# Fitting an antibody to a DUF1858 protein

A protein loop can be an awkward thing to grip. Its exposed backbone needs hydrogen-bond partners, its greasy side chains need cover, and nearby charges limit what can approach. That was the problem posed by this site on a DUF1858 domain-containing protein from Thermotogota, where a largely hydrophobic loop lay beside helices bearing both acidic and basic residues.

The target sequence: MISKNMPIPEIVDRYPFLIDFFLKKGIKLMVCGDVLWGTLEEEVNRQGKSEELDSIIKEANQIIQEKGSSGRTYLDLGGRNDG

The starting antibody Fv: VH: QVQLVQSGAEVKKPGASVKVSCKASGYTIADHAVNWMRQAPGQGLEWMGWILASLGLTKYADKFQGRVTFTLDTSISTAYMELSRLRSDDTAVYYCARGYPSIRNTFAYWGQGTLVTVSS VL: DVVMTQSPLSLPVTLGQPASISCRSSQSFDESPEITELHWYLQKPGQSPQLLIYKVSNRASGVPDRFSGSGSGTDFTLKISRVEAEDVGVYYCMQEEPYYATFGQGTKLEIK

Predicted structure:
Amino acid sequence: MISKNMPIPEIVDRYPFLIDFFLKKGIKLMVCGDVLWGTLEEEVNRQGKSEELDSIIKEANQIIQEKGSSGRTYLDLGGRNDG
Amino acid sequence: QVQLVQSGAEVKKPGASVKVSCKASGYTIADHAVNWMRQAPGQGLEWMGWILASLGLTKYADKFQGRVTFTLDTSISTAYMELSRLRSDDTAVYYCARGYPSIRNTFAYWGQGTLVTVSS
Amino acid sequence: DVVMTQSPLSLPVTLGQPASISCRSSQSFDESPEITELHWYLQKPGQSPQLLIYKVSNRASGVPDRFSGSGSGTDFTLKISRVEAEDVGVYYCMQEEPYYATFGQGTKLEIK
């Protein structure tokens, strides 16, 4: 589960599949392979998406619960040789 | 301080592969993205992709997809870029750079470059 | 992908005179400079690129204050108030997206 007070490095370490999820919501957790610093709330505020954050977190936690039952922890970001 | 030291120059024939190494000191290489760039003679910089080994993530620029592989050996703090099916237009200086400069997320640390010459 | 276009590509300049390099992005950065991932690099002859300016207007450590960056939206500028001999080289703008980066074509600054 994630919260607005959680450090982004922790979110990305535990739930790397959320990088693309947040990006589709217009929120960067990463810049060219480097994870952003600070809490989720701090960085979302900096990016101007504060009003949407509570609903986005709810949706993200739904995804975490679904994927936790499958045991997968990684996303293919399209950077592998076979693409 | 942070340093990136690359392997020496290579001469290859078309169709061969090349593997360039990038040894890091002053930080834990797996915890930061390693970005790869190249620069053909007299030309500009071209981004090739990155590897973030601690999360098992890679990204390859579309142009190189299927020909390039990034790997990392944490025991010797060394990142590798392997480019296969070389062509003469792959002749370039290849650079590694750390993609995790502090709070700024820029390429602040660069290797010295590795010249790869592909000639028949 | 975002395309970065620099002008001029060749910039001959007299020592002690100002210089200005333009970088234009194919897509707008509608955010504030503190989160705009637009950077400037200098590659001196025979050297690896070095960071000059990060996030539009911030000078990297050790960079003289005669270098400044500005801009917003699609248009960004690097200025040198007084060109010195050690400023010779190729200047690149670069942008970073979450998964990729792109460089401008480079601007070669020469004395004379």

All structures and binding effects described here were computed, and none was tested by experiment. H: and L: mark the antibody's heavy and light chains, and residues without a prefix belong to the target. Numbering is sequential along each chain, rather than by an antibody scheme.

In the starting model, both chains met around the target loop from Met30 to Asp34. Each new design was made from the best one so far, called the baseline.

Design 1. The mutation was L:glutamate 97 to valine, at a CDR-L3 position whose backbone hydrogen-bonded to that of Cys32. If this change was made, the prediction went, the antibody would bind worse. No reliable bound structure emerged, and the baseline stayed. Valine branches close to the backbone and may have disturbed the loop shape behind that bond.

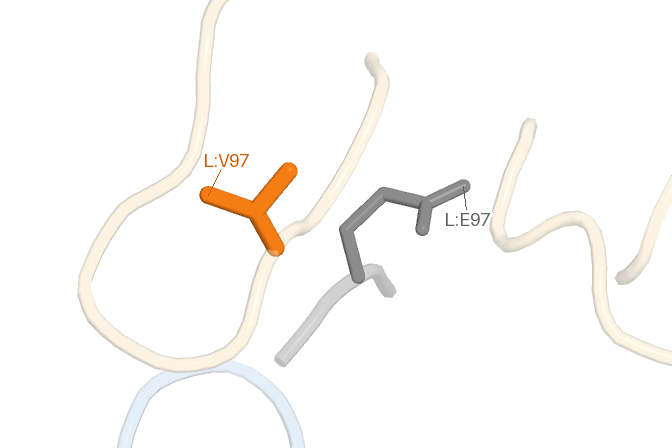
The site of L:glutamate 97 to valine, with the old side chain gray and the new one orange; target residues, blue in these close-ups, are too distant to appear here. Throughout, dashed lines are the polar contacts of just the one model drawn; the discussion ignores those that don't recur across predictions.

Design 2. This design paired H:lysine 59 to glutamine, in CDR-H2, with L:glutamate 97 to tryptophan. The lysine had only grazed Leu77, while the glutamate made the backbone bond to Cys32. In the model, the pair seemed strongly unfavorable to binding, and it was dropped. The antibody could not be placed with confidence. Design 1 cast suspicion on L:Trp97, but neither mutation was tested alone.

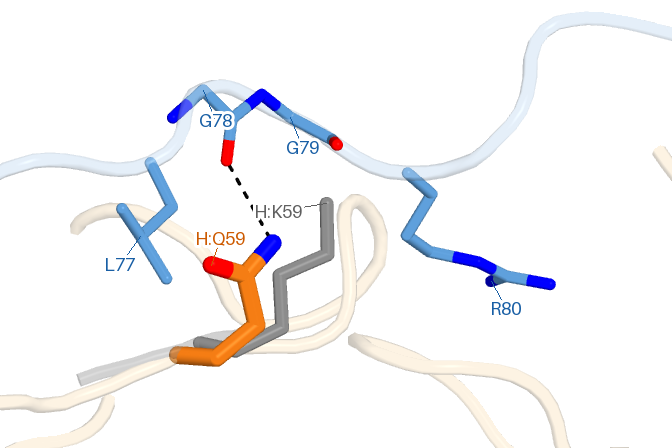
H:lysine 59 to glutamine, shown with Leu77, Gly78, Gly79 and Arg80.

Design 3. Next came H:lysine 59 to histidine, at that same glancing contact with Leu77. The predicted complex was about as tight as the baseline, which was retained. Histidine found no steady partner. Elsewhere, CDR-L3's L:Tyr99 gained a hydrogen bond to Asp20, but contacts with Gly79 and Arg80 were lost and L:Lys55 neared the like-charged Arg46. The replaced lysine apparently contributed little.

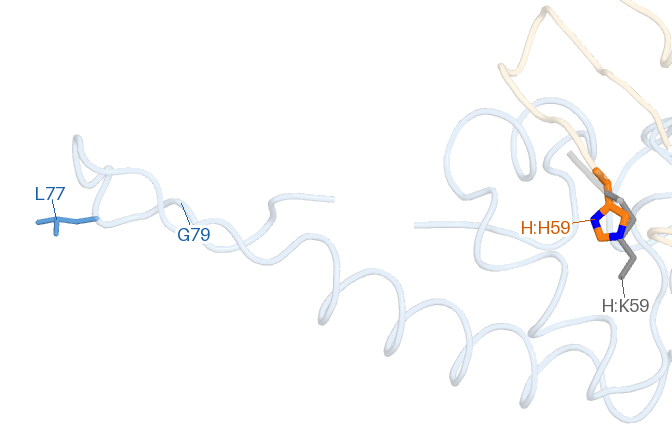
H:lysine 59 to histidine, beside Leu77 and Gly79.

Design 4. The antibody was changed by H:asparagine 35 to aspartate in CDR-H1 and H:threonine 58 to glutamate in CDR-H2. The old residues had hydrogen-bonded to the backbones of Cys32 and Gly79, respectively. What followed was impaired predicted binding, so neither was kept. Both bonds disappeared, as did a salt bridge from L:Glu31 to Lys28. Carboxylates cannot normally donate hydrogen bonds, which could explain trouble at either position.

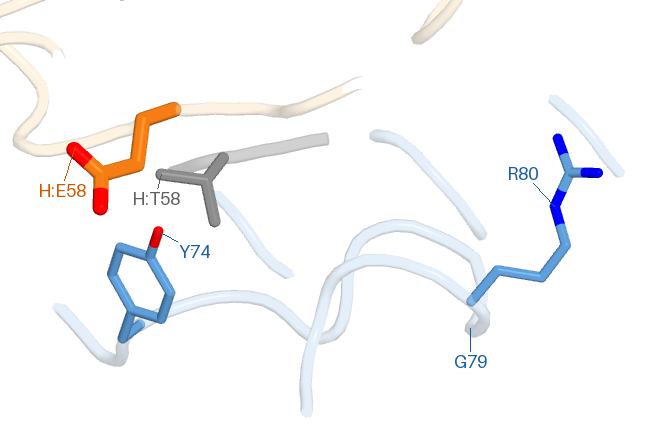
H:threonine 58 to glutamate, with Tyr74, Gly79 and Arg80.

Design 5. Here H:alanine 33 to lysine, in CDR-H1, accompanied H:leucine 57 to serine, in CDR-H2. The alanine had rested against Gly33 and bonded through its backbone to Asp34, while the leucine lay against Leu77. Our model estimated that the pair greatly diminished binding, and it was discarded. No dependable complex was found. Crowding by lysine and loss of the leucine's hydrophobic contact were both plausible causes.

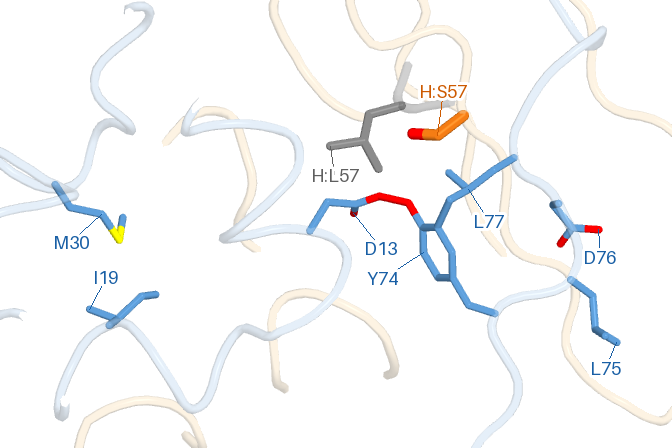
H:leucine 57 to serine, among target residues including Met30, Leu75 and Leu77.

Design 6. In CDR-L1, L:glutamate 34 to isoleucine replaced a residue that only brushed Arg46. Per the model, binding moved sharply downward, and the baseline stood. The bound arrangement was uncertain, and so faint a contact did not explain so large a loss, although longer-range attraction to the arginine may have mattered.

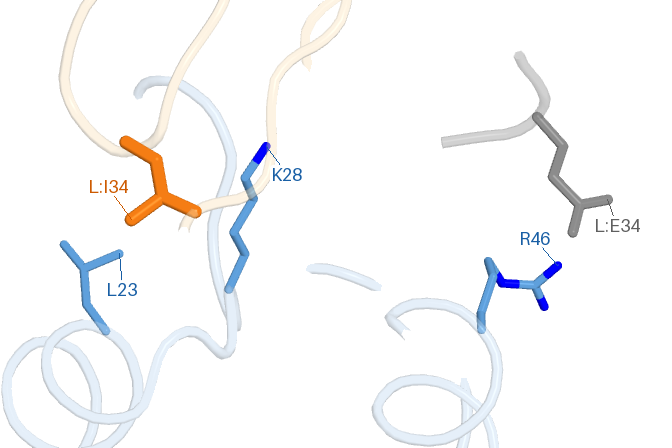
L:glutamate 34 to isoleucine, overlaid on the baseline pose with Leu23, Lys28 and Arg46.

Design 7. The mutation H:leucine 55 to phenylalanine enlarged a CDR-H2 residue that leaned on Asp13. With this change, the antibody was expected to bind about equally well. The ring reached Val12 and Val35 as well as Asp13, and L:Tyr99 added contacts with Asp20 and Met30, but H:Gly56 lost its backbone bond to Arg80. The gains and loss may have canceled, and leucine stayed.

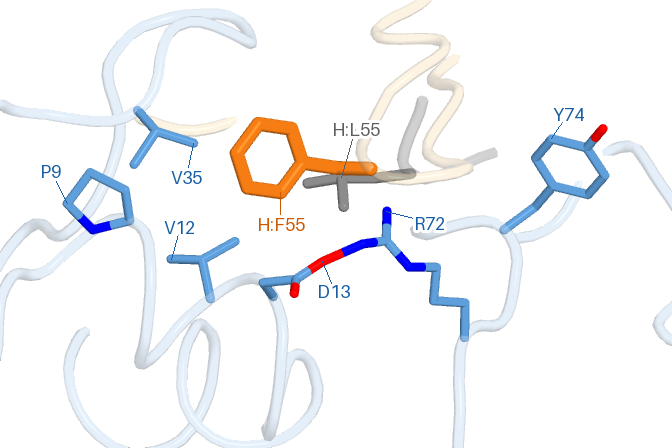
H:leucine 55 to phenylalanine, with neighbors including Val12, Asp13 and Val35.

Design 8. At the same contact with Asp13, H:leucine 55 to valine shortened the side chain. Placed in the baseline, it seemed highly unfavorable to predicted binding and was rejected. There was no trustworthy structure to inspect. Since leucine and phenylalanine both served, the position may have needed their reach, or tolerated branching next to the backbone poorly.

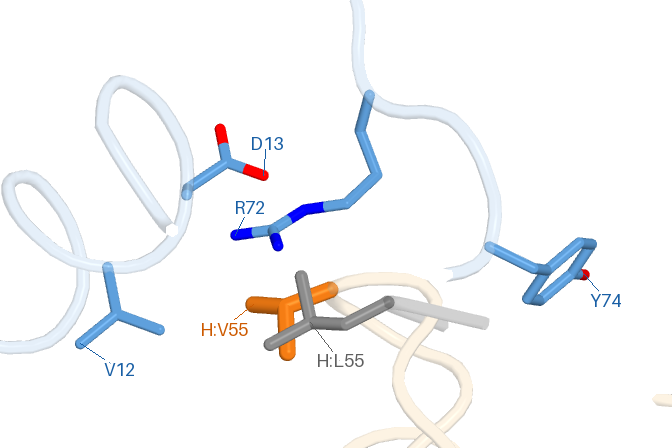
H:leucine 55 to valine, with Val12, Asp13, Arg72 and Tyr74.

Design 9. In CDR-L3, L:glutamate 96 to tryptophan altered a residue nestled against Val31 and Cys32. The complex was predicted to be far looser than the baseline, so glutamate remained. The model settled on no convincing arrangement, perhaps because the bulky indole ring could not fit so close to the target loop.

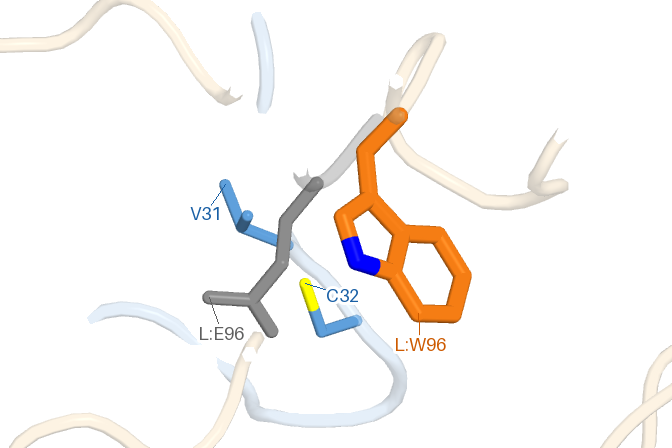
L:glutamate 96 to tryptophan, next to Val31 and Cys32.

Design 10. The antibody was changed by H:leucine 52 to asparagine, where CDR-H2 had made only slight contact with Met30 and Gly33. What followed was enhanced predicted binding, and this became the baseline. The asparagine hydrogen-bonded to the backbone of Gly33. Contacts with Asp20, Asp34 and Val35 appeared elsewhere, while some with Gly79 and Arg80 vanished. Giving the central loop a polar partner probably outweighed those losses at the edge.

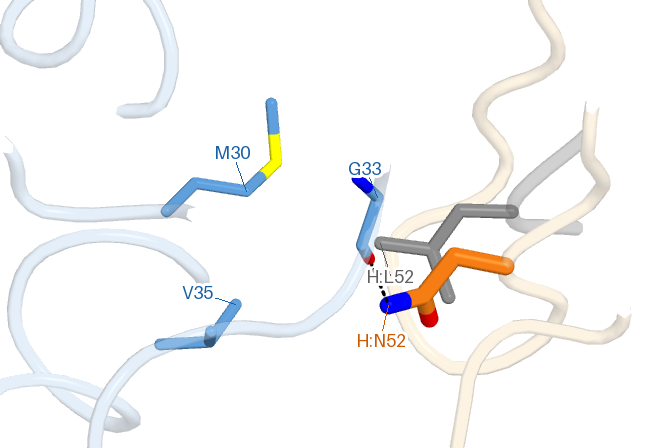
H:leucine 52 to asparagine, with Met30, Gly33 and Val35.

Design 11. This design combined L:glutamate 37 to tryptophan in CDR-L1 with L:proline 98 to valine in CDR-L3. The glutamate had touched Val31, and the proline had touched Leu23 and Lys28 while making backbone bonds with Cys32 and Gly33. Our model estimated that the pair boosted binding, and both were carried forward. L:Trp37 spread across Lys28, Val31 and Leu36. L:Val98 added Met30 and kept the proline's contacts except the Gly33 bond, while L:Glu97 gained a salt bridge to Lys28. Better hydrophobic coverage was the likely reason, though neither mutation could be credited separately.

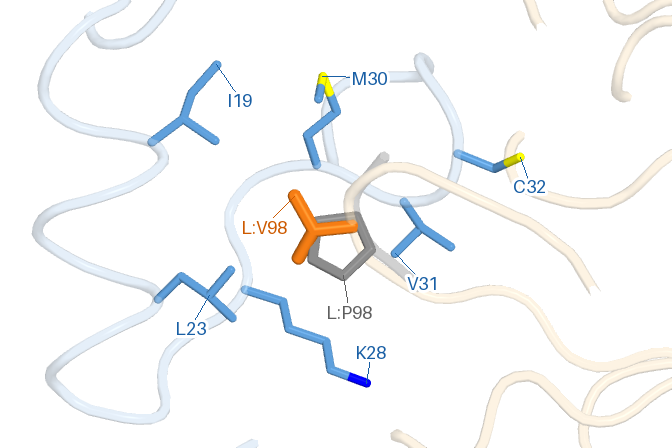
L:proline 98 to valine, with neighbors including Leu23, Lys28, Met30 and Cys32.

Design 12. The mutation H:asparagine 52 to serine changed the residue now bonded to the backbone of Gly33. Per the model, binding moved downward, so asparagine was retained. Serine scarcely reached Gly33 and made no bond to it. The contact of H:Trp47 with Cys32 and a salt bridge from L:Glu34 to Arg46 also disappeared. Polarity alone was apparently insufficient without asparagine's length.

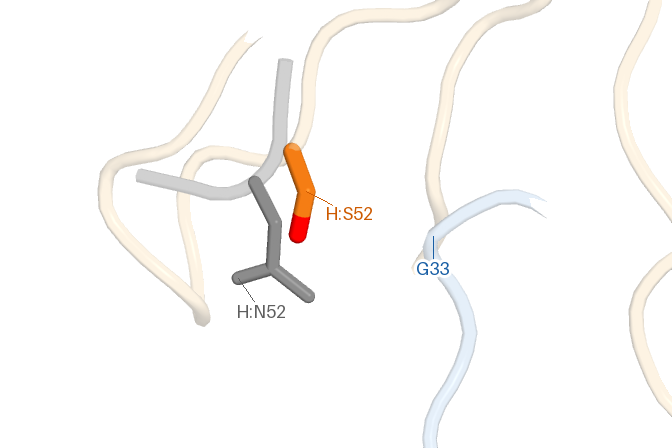
H:asparagine 52 to serine, beside Gly33.

Design 13. In CDR-H2, H:tryptophan 50 to aspartate replaced a ring lying across Met30, Cys32 and Gly33. If this change was made, the model indicated, the antibody would bind far worse, and it was not adopted. No clear binding geometry emerged. A small, charged side chain was presumably a poor substitute for broad cover over this nonpolar stretch.

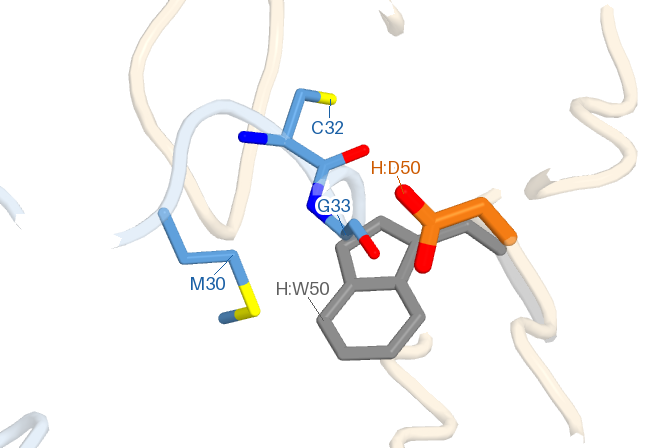
H:tryptophan 50 to aspartate, overlaid on the baseline pose with Met30, Cys32 and Gly33.

Design 14. The mutation L:isoleucine 35 to proline fell where CDR-L1 rested on Arg46 and Gln47. It seemed unfavorable to modeled binding, and isoleucine stayed. Proline made no lasting target contact, and neighboring L:Glu34 lost its salt bridge to Arg46. The rigid ring may have both reduced the contact surface and reshaped the loop.

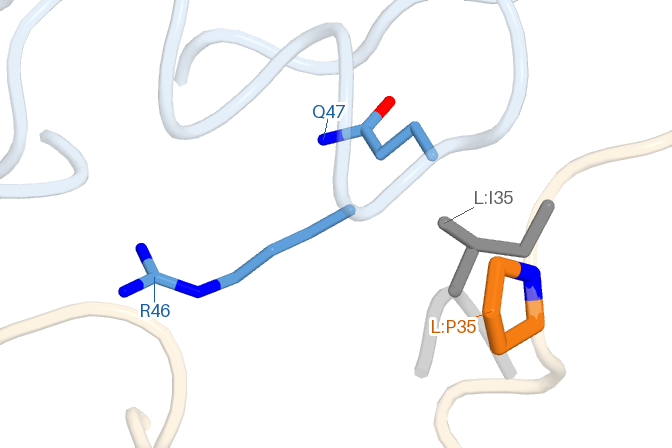
L:isoleucine 35 to proline near Arg46 and Gln47, with the baseline antibody overlaid on the new pose.

Design 15. Here H:asparagine 105 to leucine, in CDR-H3, came with L:valine 98 to serine. The asparagine had touched Val31 and hydrogen-bonded to the backbone of Asp34. The valine had contacted Leu23, Lys28 and Met30 and shared a backbone bond with Cys32. The predicted complex was much looser than the baseline, and both mutations were dropped. With no reliable structure, the cause could have been a lost hydrogen bond, lost hydrophobic packing, or both.

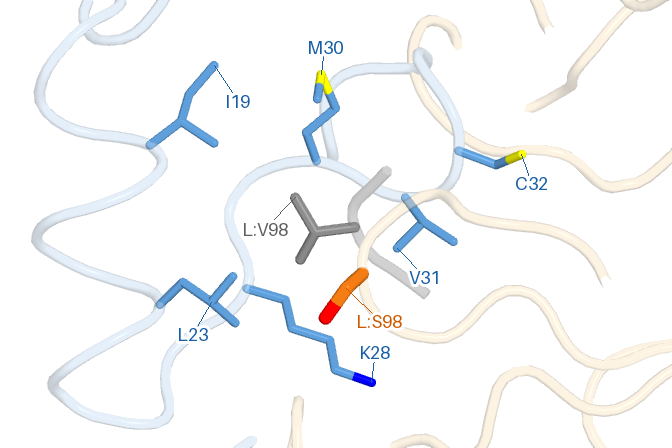
L:valine 98 to serine, overlaid on the baseline pose with residues including Leu23, Lys28, Met30 and Cys32.

Design 16. The antibody was changed by H:arginine 104 to glutamate, reversing the charge of a CDR-H3 residue that lay against the target's Trp37. What followed was stronger predicted binding, and the mutation was kept. The glutamate touched Leu36 and formed a salt bridge with Arg46, though it also sat near the like-charged Glu43. H:Thr106 gained contacts with Cys32 and Asp34 as H:Asn105 lost its hold on Val31 and Asp34, and L:Glu34 exchanged its Arg46 salt bridge for a backbone hydrogen bond. The new charge pairing and repacking probably outweighed the costs.

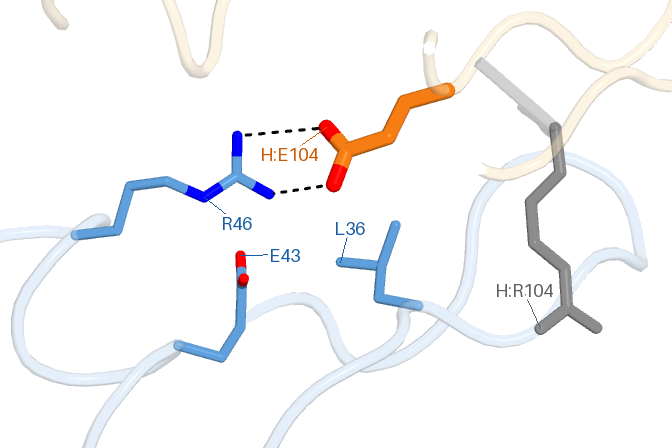
H:arginine 104 to glutamate near Leu36, Glu43 and Arg46, with the baseline antibody overlaid on the new pose.

Design 16 was the best overall. It carried H:Asn52, H:Glu104, L:Trp37 and L:Val98, had a confidently modeled interface, and was predicted to bind far better than the starting antibody.

Its sequence: VH: QVQLVQSGAEVKKPGASVKVSCKASGYTIADHAVNWMRQAPGQGLEWMGWINASLGLTKYADKFQGRVTFTLDTSISTAYMELSRLRSDDTAVYYCARGYPSIENTFAYWGQGTLVTVSS VL: DVVMTQSPLSLPVTLGQPASISCRSSQSFDESPEITWLHWYLQKPGQSPQLLIYKVSNRASGVPDRFSGSGSGTDFTLKISRVEAEDVGVYYCMQEEVYYATFGQGTKLEIK

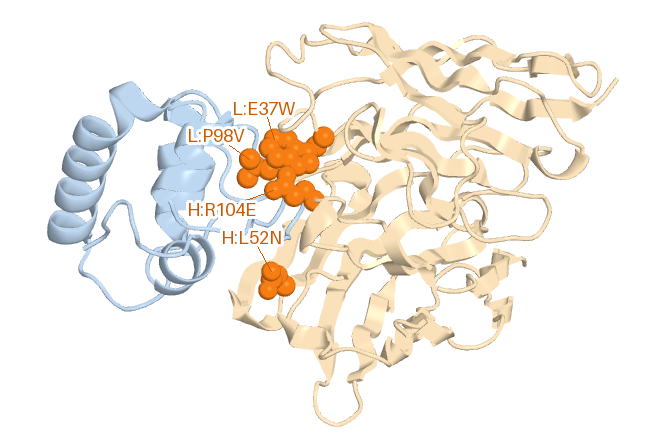
The whole final complex, with the target pale blue, the antibody pale orange and the side chains that differ from the start as orange spheres.

The predictions favored a binder that met both needs of the loop from Met30 to Asp34. Its backbone found partners in the amides of H:Asn35 and H:Asn52, in H:Thr106, and in the backbones of L:Glu97 and L:Val98. Aromatic and hydrophobic cover came from H:Trp47, H:Trp50, H:Phe107 and L:Tyr99, together with the jointly introduced L:Trp37 and L:Val98. Around that center, the models preferred leucine or phenylalanine at H:55 near Asp13, and glutamates at H:104 and L:34 near Arg46, with L:Ile35 alongside.

They argued against tryptophan at L:96, valine at L:97, proline at L:35 and isoleucine at L:34, and against shrinking H:Trp50 to aspartate, H:Asn52 to serine or H:Leu55 to valine. Some contacts with Gly79 and Arg80 could be given up, but every design predicted to improve binding kept its hold on Cys32.